The target is glutathione S-transferase from Pseudomonas.

Target sequence: MPGGLDQRLRALRLIGLGLVACEKSVQIYYERTLRPAHVQFEPWVERVEEQLAAAYSALERELEMQPLKTDGSIAQDGITLAVAWSFTNLVVPEQVEAGRFPRISEFTEYAEGLGVFVDTPIE

Starting nanobody, numbered sequentially along the chain: QVQLVESGGGLVQPGGSLRLSCAASGFGFFILGMGWYRQAPGKQRELVARFRNDDRTIYADSVKGRFTISGDNAKNTVYLQMNSLKPEDTAVYYCNANVVFLERLGTLYNYWGQGTQVTVSS

Predicted structure:
Amino acid sequence: MPGGLDQRLRALRLIGLGLVACEKSVQIYYERTLRPAHVQFEPWVERVEEQLAAAYSALERELEMQPLKTDGSIAQDGITLAVAWSFTNLVVPEQVEAGRFPRISEFTEYAEGLGVFVDTPIE
Amino acid sequence: QVQLVESGGGLVQPGGSLRLSCAASGFGFFILGMGWYRQAPGKQRELVARFRNDDRTIYADSVKGRFTISGDNAKNTVYLQMNSLKPEDTAVYYCNANVVFLERLGTLYNYWGQGTQVTVSS
């Protein structure tokens, strides 16, 4: 975990945004897959889609301002970000085309190669 | 709780082919990615191939062009088509899955199968 107060606050902000992205992704997924089309409420879905996009836009700006390390290490903020991005792409890929959030996408590819994602010791 | 079950291993001559399968069973989870690792006697376990979807696959250099990983996200299943097998491909092949549970979406879990033996010998 980061040592300074500002670094810890930033880490918590990234974690919170990642969890919001997860939650909004599942909300869209359930509305589209578990509810019959004629009872889906499009104004609600549009609101949730805006919230999901806002979360990822905020995450992308955070990485633009201060990139996460790609030196073979990863902290909880990076794990949460990578999990959120991977989950959104799994369940509602139409919400996040790769070109919209390139820094998140690149970081997630880095994270997927780490042992924490595959339970393999890092040599 | 998730259980991974591998199948398709066996004995094959050099140049031959095998197809491994791995299926995840259980409920209340999503698989973010699945892959194959292998461990030969006296060696460390190593990545063979990982599948997230058709456009996000990774292969070890030693198997590129010979092995093909594919998946069926709806069935929580991953396959490894192994062609042009060589004696150095002899190993126990393990399935791995990155899992999230609906009750804990921000937490990543990793599951491993029991392994299936692949032996390439003349």

All structures and binding changes here come from computational prediction, not from measurement.

## Mutant 1: R52K, N110Y

Binder Arg52 in CDR2 forms a salt bridge with target Glu112, and Asn110 in CDR3 rests against target Val118. For R52K with N110Y, the model expects binding to fall. The mutant cannot be placed reliably, so contacts do not explain the drop. The starting design remains the incumbent.

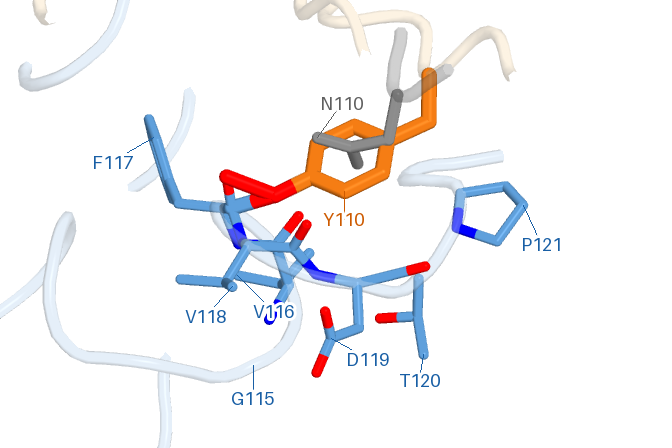
N110Y near target Phe117, Val118 and Asp119, with the old side chain gray, the new one orange and target residues blue. Only one of the repeated predictions is pictured each time, with dashes for its possible hydrogen bonds; the description keeps to bonds found in a majority of the models.

## Mutant 2: F29I

Binder Phe29 in CDR1 has no lasting contact with the target. The F29I variant gains predicted affinity and becomes the incumbent. Ile29 also makes no lasting contact, and binder Val100 loses its packing against target Phe87, so the contacts leave the gain unexplained.

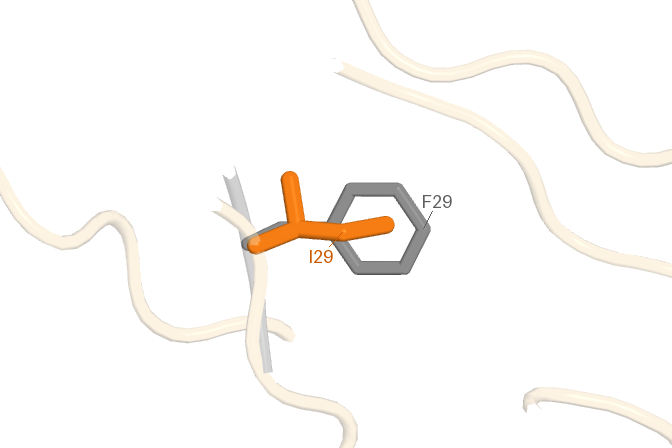
F29I, with no target residue near enough to draw.

## Mutant 3: N53D, N98T, V100I, L105I

Binder Asn53 and Val100 graze target Leu90 and Val83, respectively. In CDR3, Asn98 hydrogen-bonds to the target's Phe117 backbone, and Leu105 lies against target Cys22, Val26 and Phe87. In this variant, the binder's modelled hold is much weaker, with no dependable pose. Disturbed CDR3 contacts could be responsible, but no mutation is isolated.

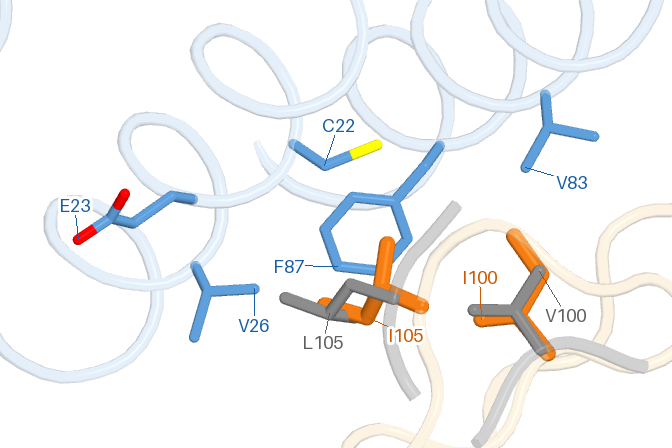
L105I and V100I near target Cys22, Val26, Val83 and Phe87.

## Mutant 4: N98Q

This mutation lengthens binder Asn98, which packs against target Phe117 and bonds to its backbone. On a quick pass, N98Q seems to hurt predicted binding. The binder shifts, and Gln98 only brushes target Gly115 and Phe117. Target Val118 gains contact with binder Leu108 but loses binder Tyr37. The longer amide probably fits this backbone site less well.

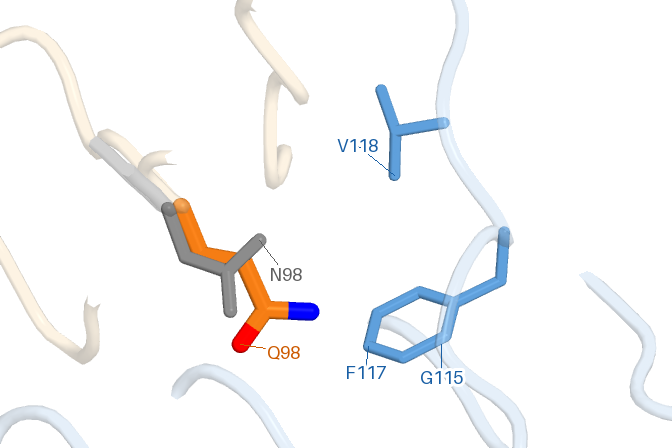
N98Q near target Gly115, Phe117 and Val118.

## Mutant 5: L32K

Binder Leu32 in CDR1 sits against Val83, Ser86, Phe87 and Leu90 on a target helix. With L32K, the prediction is that the binder may well bind far less avidly. No credible pose emerges, plausibly because burying a charge in this largely nonpolar patch is costly.

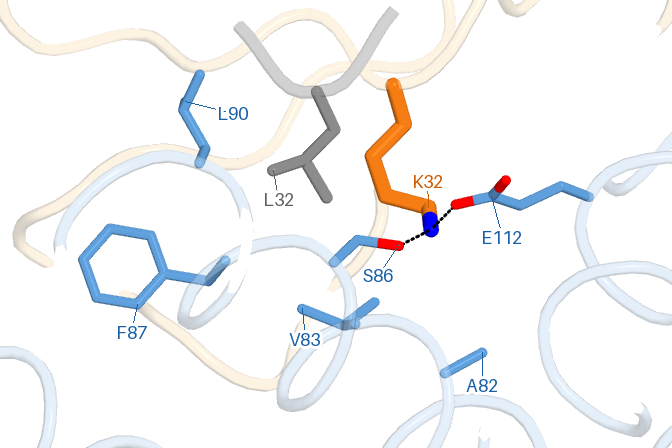
L32K near target Val83, Ser86, Phe87 and Leu90.

## Mutant 6: G33A, R56K

Binder Gly33 in CDR1 has no stable target contact, while Arg56 in CDR2 pairs with target Glu112. For G33A with R56K, the model expects binding to rise, and both mutations join the incumbent.

Ala33 still has no stable contact, but the charge pairs rearrange: binder Lys56 and Arg52 bridge to target Glu109, and binder Arg50 to target Glu112. Binder Asn53 also settles against target Leu90. The broader charge network may explain the gain, though neither mutation can be credited alone.

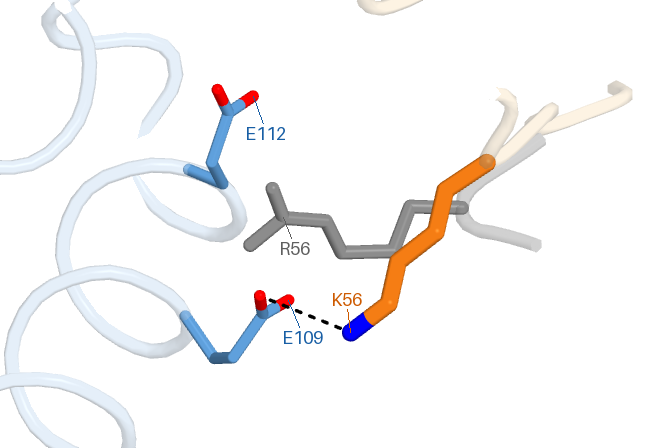
R56K near target Glu109 and Glu112.

## Mutant 7: R50E, L102H

Binder Arg50 in CDR2 pairs with target Glu112, and Leu102 in CDR3 leans on target Tyr30. This variant loses much of its predicted affinity and has no reliable pose. A glutamate facing Glu112 would probably be repelled, although the more polar histidine may also contribute.

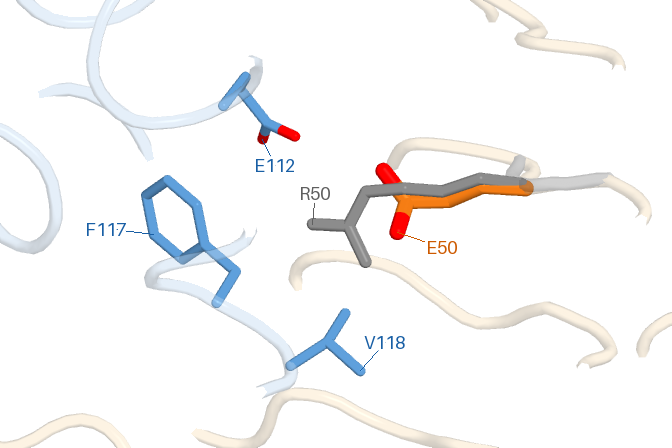
R50E, laid onto the earlier design's pose, near target Glu112, Phe117 and Val118.

## Mutant 8: N53S, I58N, L102I, Y111F

Binder Asn53 contacts target Leu90, and binder Leu102 contacts target Tyr30. Ile58 in CDR2 and Tyr111 in CDR3 have no persistent target partners. In this variant, the binder's computed hold is stronger, and all four mutations are carried forward.

Ser53 keeps the Leu90 contact, while Ile102 reaches target Val26 as well as Tyr30. Binder Asn110 gains a hydrogen bond to the target's Phe117 backbone, and binder Asn96 loosens from target Val118. The added packing and hydrogen bond are plausible causes, but the mutations' contributions cannot be separated.

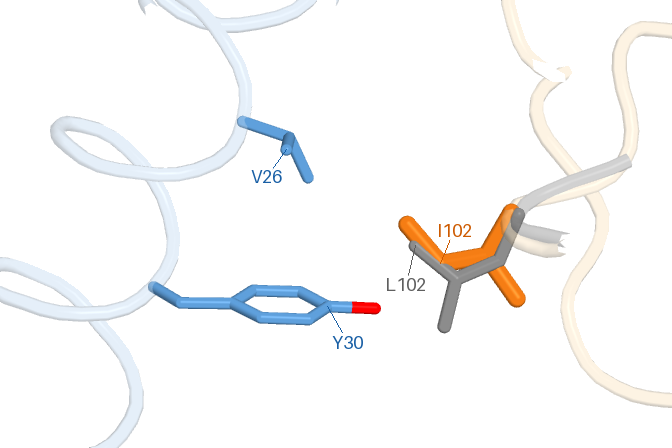
L102I near target Val26 and Tyr30.

## Mutant 9: F30Y, N110S

Binder Phe30 in CDR1 nestles among target Tyr29, Phe87, Leu90 and Val91. Binder Asn110 bonds to the target's Phe117 backbone and touches Val118. At first look, this pair seems to hurt predicted binding badly.

Tyr30 of the binder keeps the same neighbours, while Ser110 moves its hydrogen bond to the target's Val118 backbone. The cost may come from a hydroxyl in a nonpolar pocket, the relocated bond, or both.

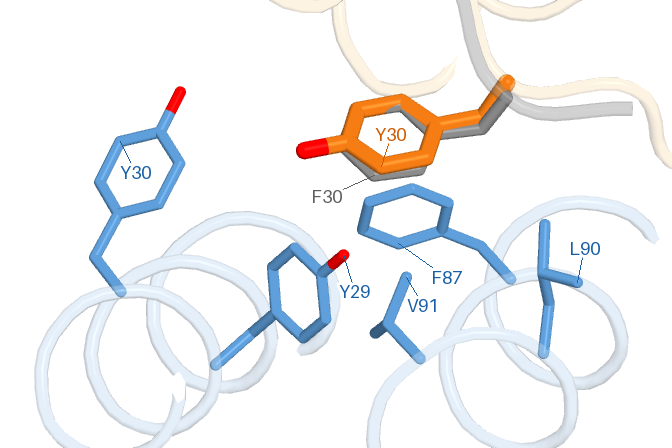
F30Y near target Tyr29, Phe87, Leu90 and Val91.

## Mutant 10: R52V

Binder Arg52 now bridges target Glu109 and Glu112. With R52V, the modelled binder may well bind less avidly. Val52 makes no lasting contact, binder Arg50 loses Glu112, and binder Lys56 switches from Glu109 to Glu112. Binder Asp54 no longer sits near the like-charged Glu109, but that relief apparently cannot offset the lost salt bridges.

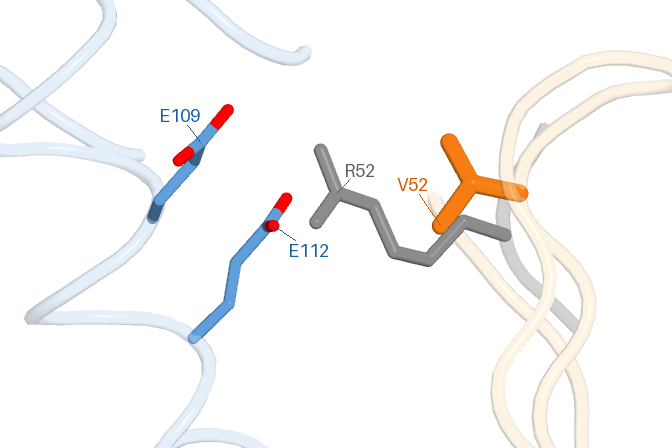
R52V near target Glu109 and Glu112.

## Mutant 11: L32T, R52D, G106F, L108M

Binder Leu32 contacts target Ser86, Phe87 and Leu90, and binder Arg52 pairs with target Glu109 and Glu112. In CDR3, Gly106 skims target Leu19, Cys22, Thr80 and Val83, while Leu108 rests on target Val83 and Phe117. For these mutations, the model expects binding to fall sharply. Without a trustworthy pose the cause is uncertain, but charge reversal at 52, lost packing at 32 and crowding at 106 are candidates.

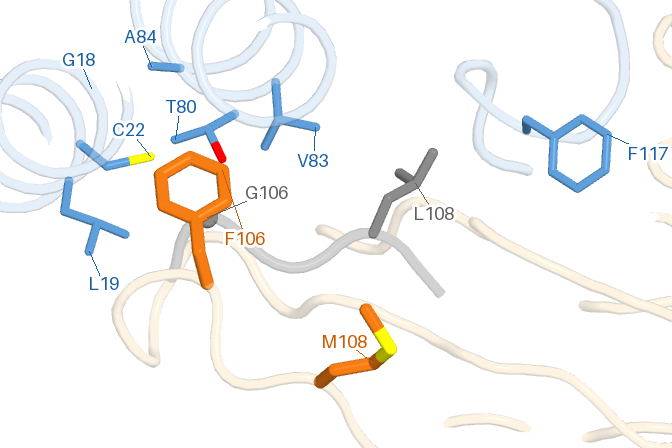
G106F and L108M near target Leu19, Cys22, Thr80, Val83 and Phe117.

## Mutant 12: F30I, I31Y, G106V, N110F

Binder Phe30 occupies its nonpolar pocket, and neighbouring Ile31 grazes target Leu90. Binder Gly106 skims the target helices, and binder Asn110 bonds to the target's Phe117 backbone. This variant suffers a large loss of predicted affinity and cannot be placed with confidence. Removing the ring at 30 and the amide at 110 may matter, as may the added bulk.

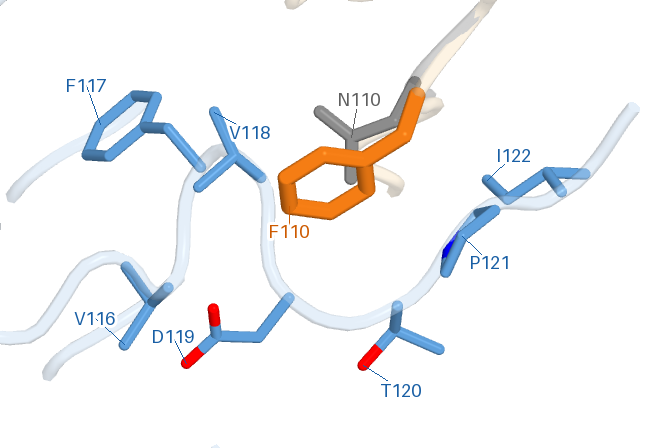
N110F, laid onto the earlier design's pose, near target Val116, Phe117 and Val118.

## Mutant 13: K56N, N96V

Binder Lys56 pairs with target Glu109, and Asn96 in CDR3 lightly touches target Val118. In this variant, the binder's predicted hold is weaker.

Val96 packs against Val118, and binder Asn110 and Trp112 gain hydrogen bonds to the backbone of target Val116 and Val118, respectively. However, Asn56 has no steady partner, and binder Arg50 loses target Glu112. The lost salt bridges seem to outweigh the gains, even with binder Asp54 clear of Glu109.

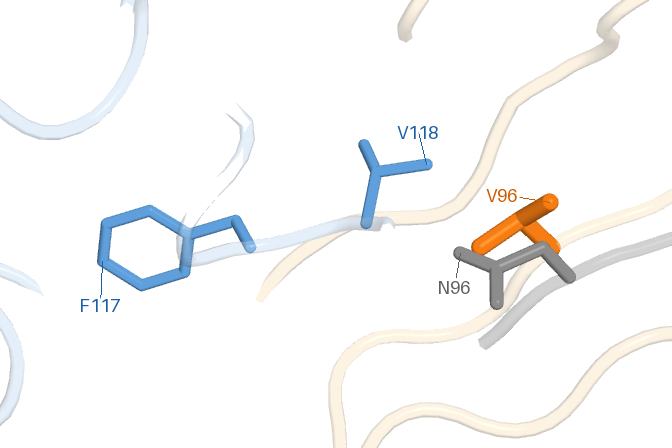
N96V near target Phe117 and Val118.

## Mutant 14: K56R, N98Q

Binder Lys56 bridges to target Glu109, and binder Asn98 bonds to the target's Phe117 backbone. A quick reading of the prediction suggests that this pair hurts binding severely.

Gln98 keeps the backbone bond this time, and Arg56 engages target Glu109 and Glu112, but binder Arg50 loses Glu112 and binder Arg52 loses Glu109. Arg56 may displace its neighbours, and N98Q, unfavorable alone in mutant 4, may add to the cost.

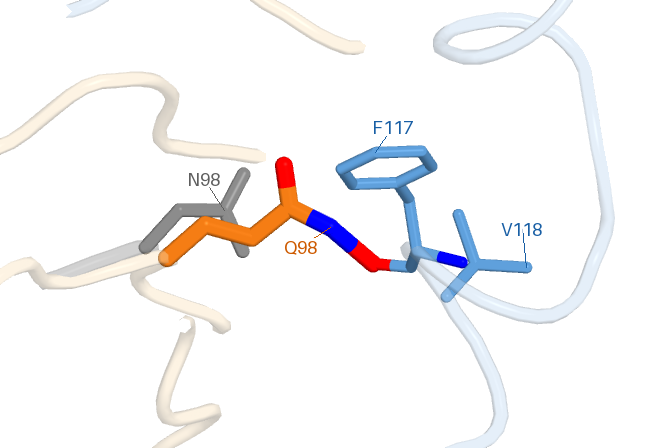
N98Q near target Phe117 and Val118.

## Mutant 15: F30V

The ring of binder Phe30 touches target Tyr29, Phe87, Leu90 and Val91. With F30V, the binder may well bind far less avidly, according to the model. Val30 keeps the other contacts but no longer reaches Tyr29, suggesting that a small hydrophobic side chain underfills this pocket.

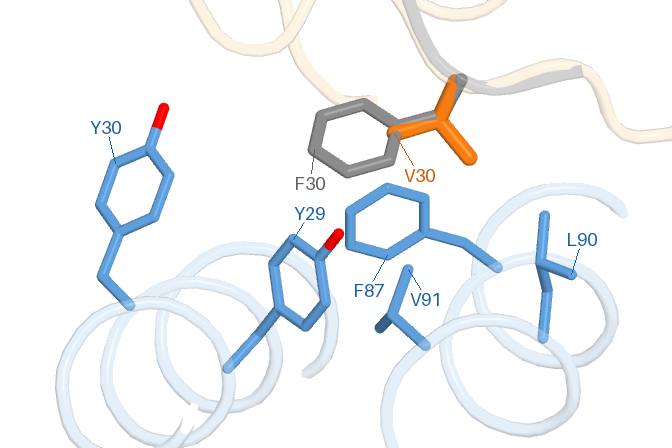
F30V near target Tyr29, Phe87, Leu90 and Val91.

## Mutant 16: F30I, L32F, K56M, F111P

Binder Phe30 and Leu32 share target Phe87 and Leu90, binder Lys56 pairs with target Glu109, and binder Phe111 has no regular target contact. For this combination, the model expects binding to fall steeply and finds no convincing pose. Reshaped CDR1 packing, a lost charge and a proline constraining CDR3 could each contribute.

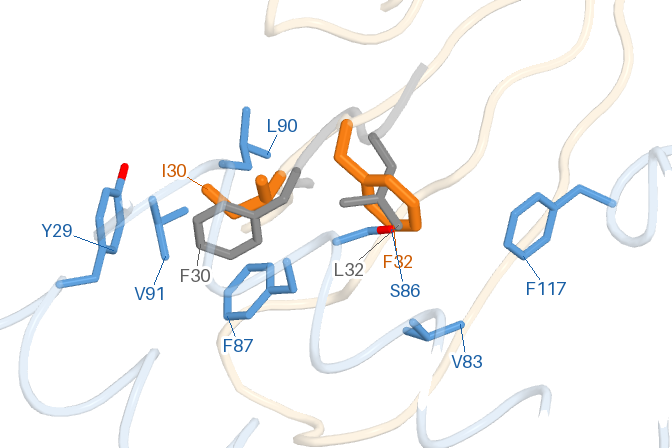
F30I and L32F near target Tyr29, Ser86, Phe87 and Leu90.

## Mutant 17: L32W

Binder Leu32 fits against target Ser86, Phe87 and Leu90. The L32W variant loses a great deal of predicted affinity and has no dependable pose. Tryptophan is probably too bulky, which together with L32K suggests a site sensitive to both size and polarity.

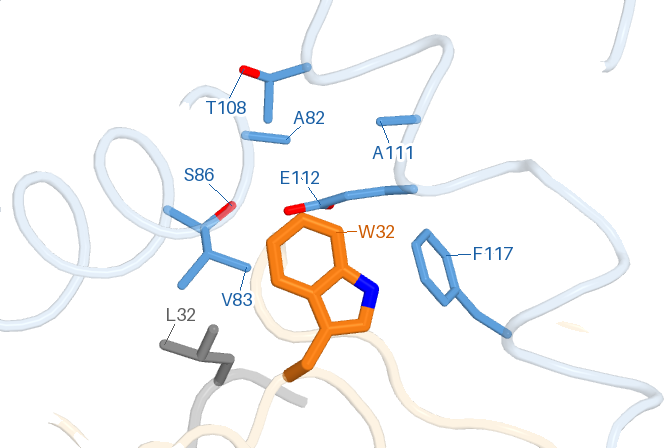
L32W near target Val83, Ser86, Glu112 and Phe117.

## The final incumbent and what the target favors

The best design is mutant 8, carrying F29I, G33A, N53S, R56K, I58N, L102I and Y111F. Its predicted binding is far better than the starting design's, with moderate confidence in the modelled interface.

Final sequence: QVQLVESGGGLVQPGGSLRLSCAASGFGIFILAMGWYRQAPGKQRELVARFRSDDKTNYADSVKGRFTISGDNAKNTVYLQMNSLKPEDTAVYYCNANVVFIERLGTLYNFWGQGTQVTVSS

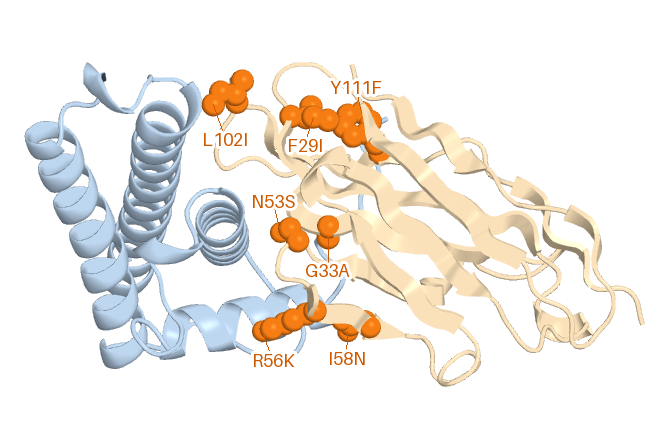
The final complex, with the target pale blue, the binder pale orange and side chains that differ from the start as orange spheres.

The predictions favor closely fitted nonpolar side chains on the target helices around Val26, Phe87 and Leu90. The evidence is clearest for binder Phe30 and Leu32, where single mutations are very costly. Binder Val100, Ile102, Leu105 and Leu108 extend this surface, though none is tested alone.

At target Glu109 and Glu112, the predictions favor the positive cluster of binder Arg50, Arg52 and Lys56. Along the target loop, they favor short amides, binder Asn98 and Asn110, bonded to the Phe117 backbone, with framework Tyr37 resting against target Val118.

They argue against shrinking binder position 30, adding charge or bulk at 32, lengthening 98 or stripping positive charge from CDR2. Enlarging binder Gly106 or replacing Asn110 also looks risky, though that evidence comes only from combined mutations.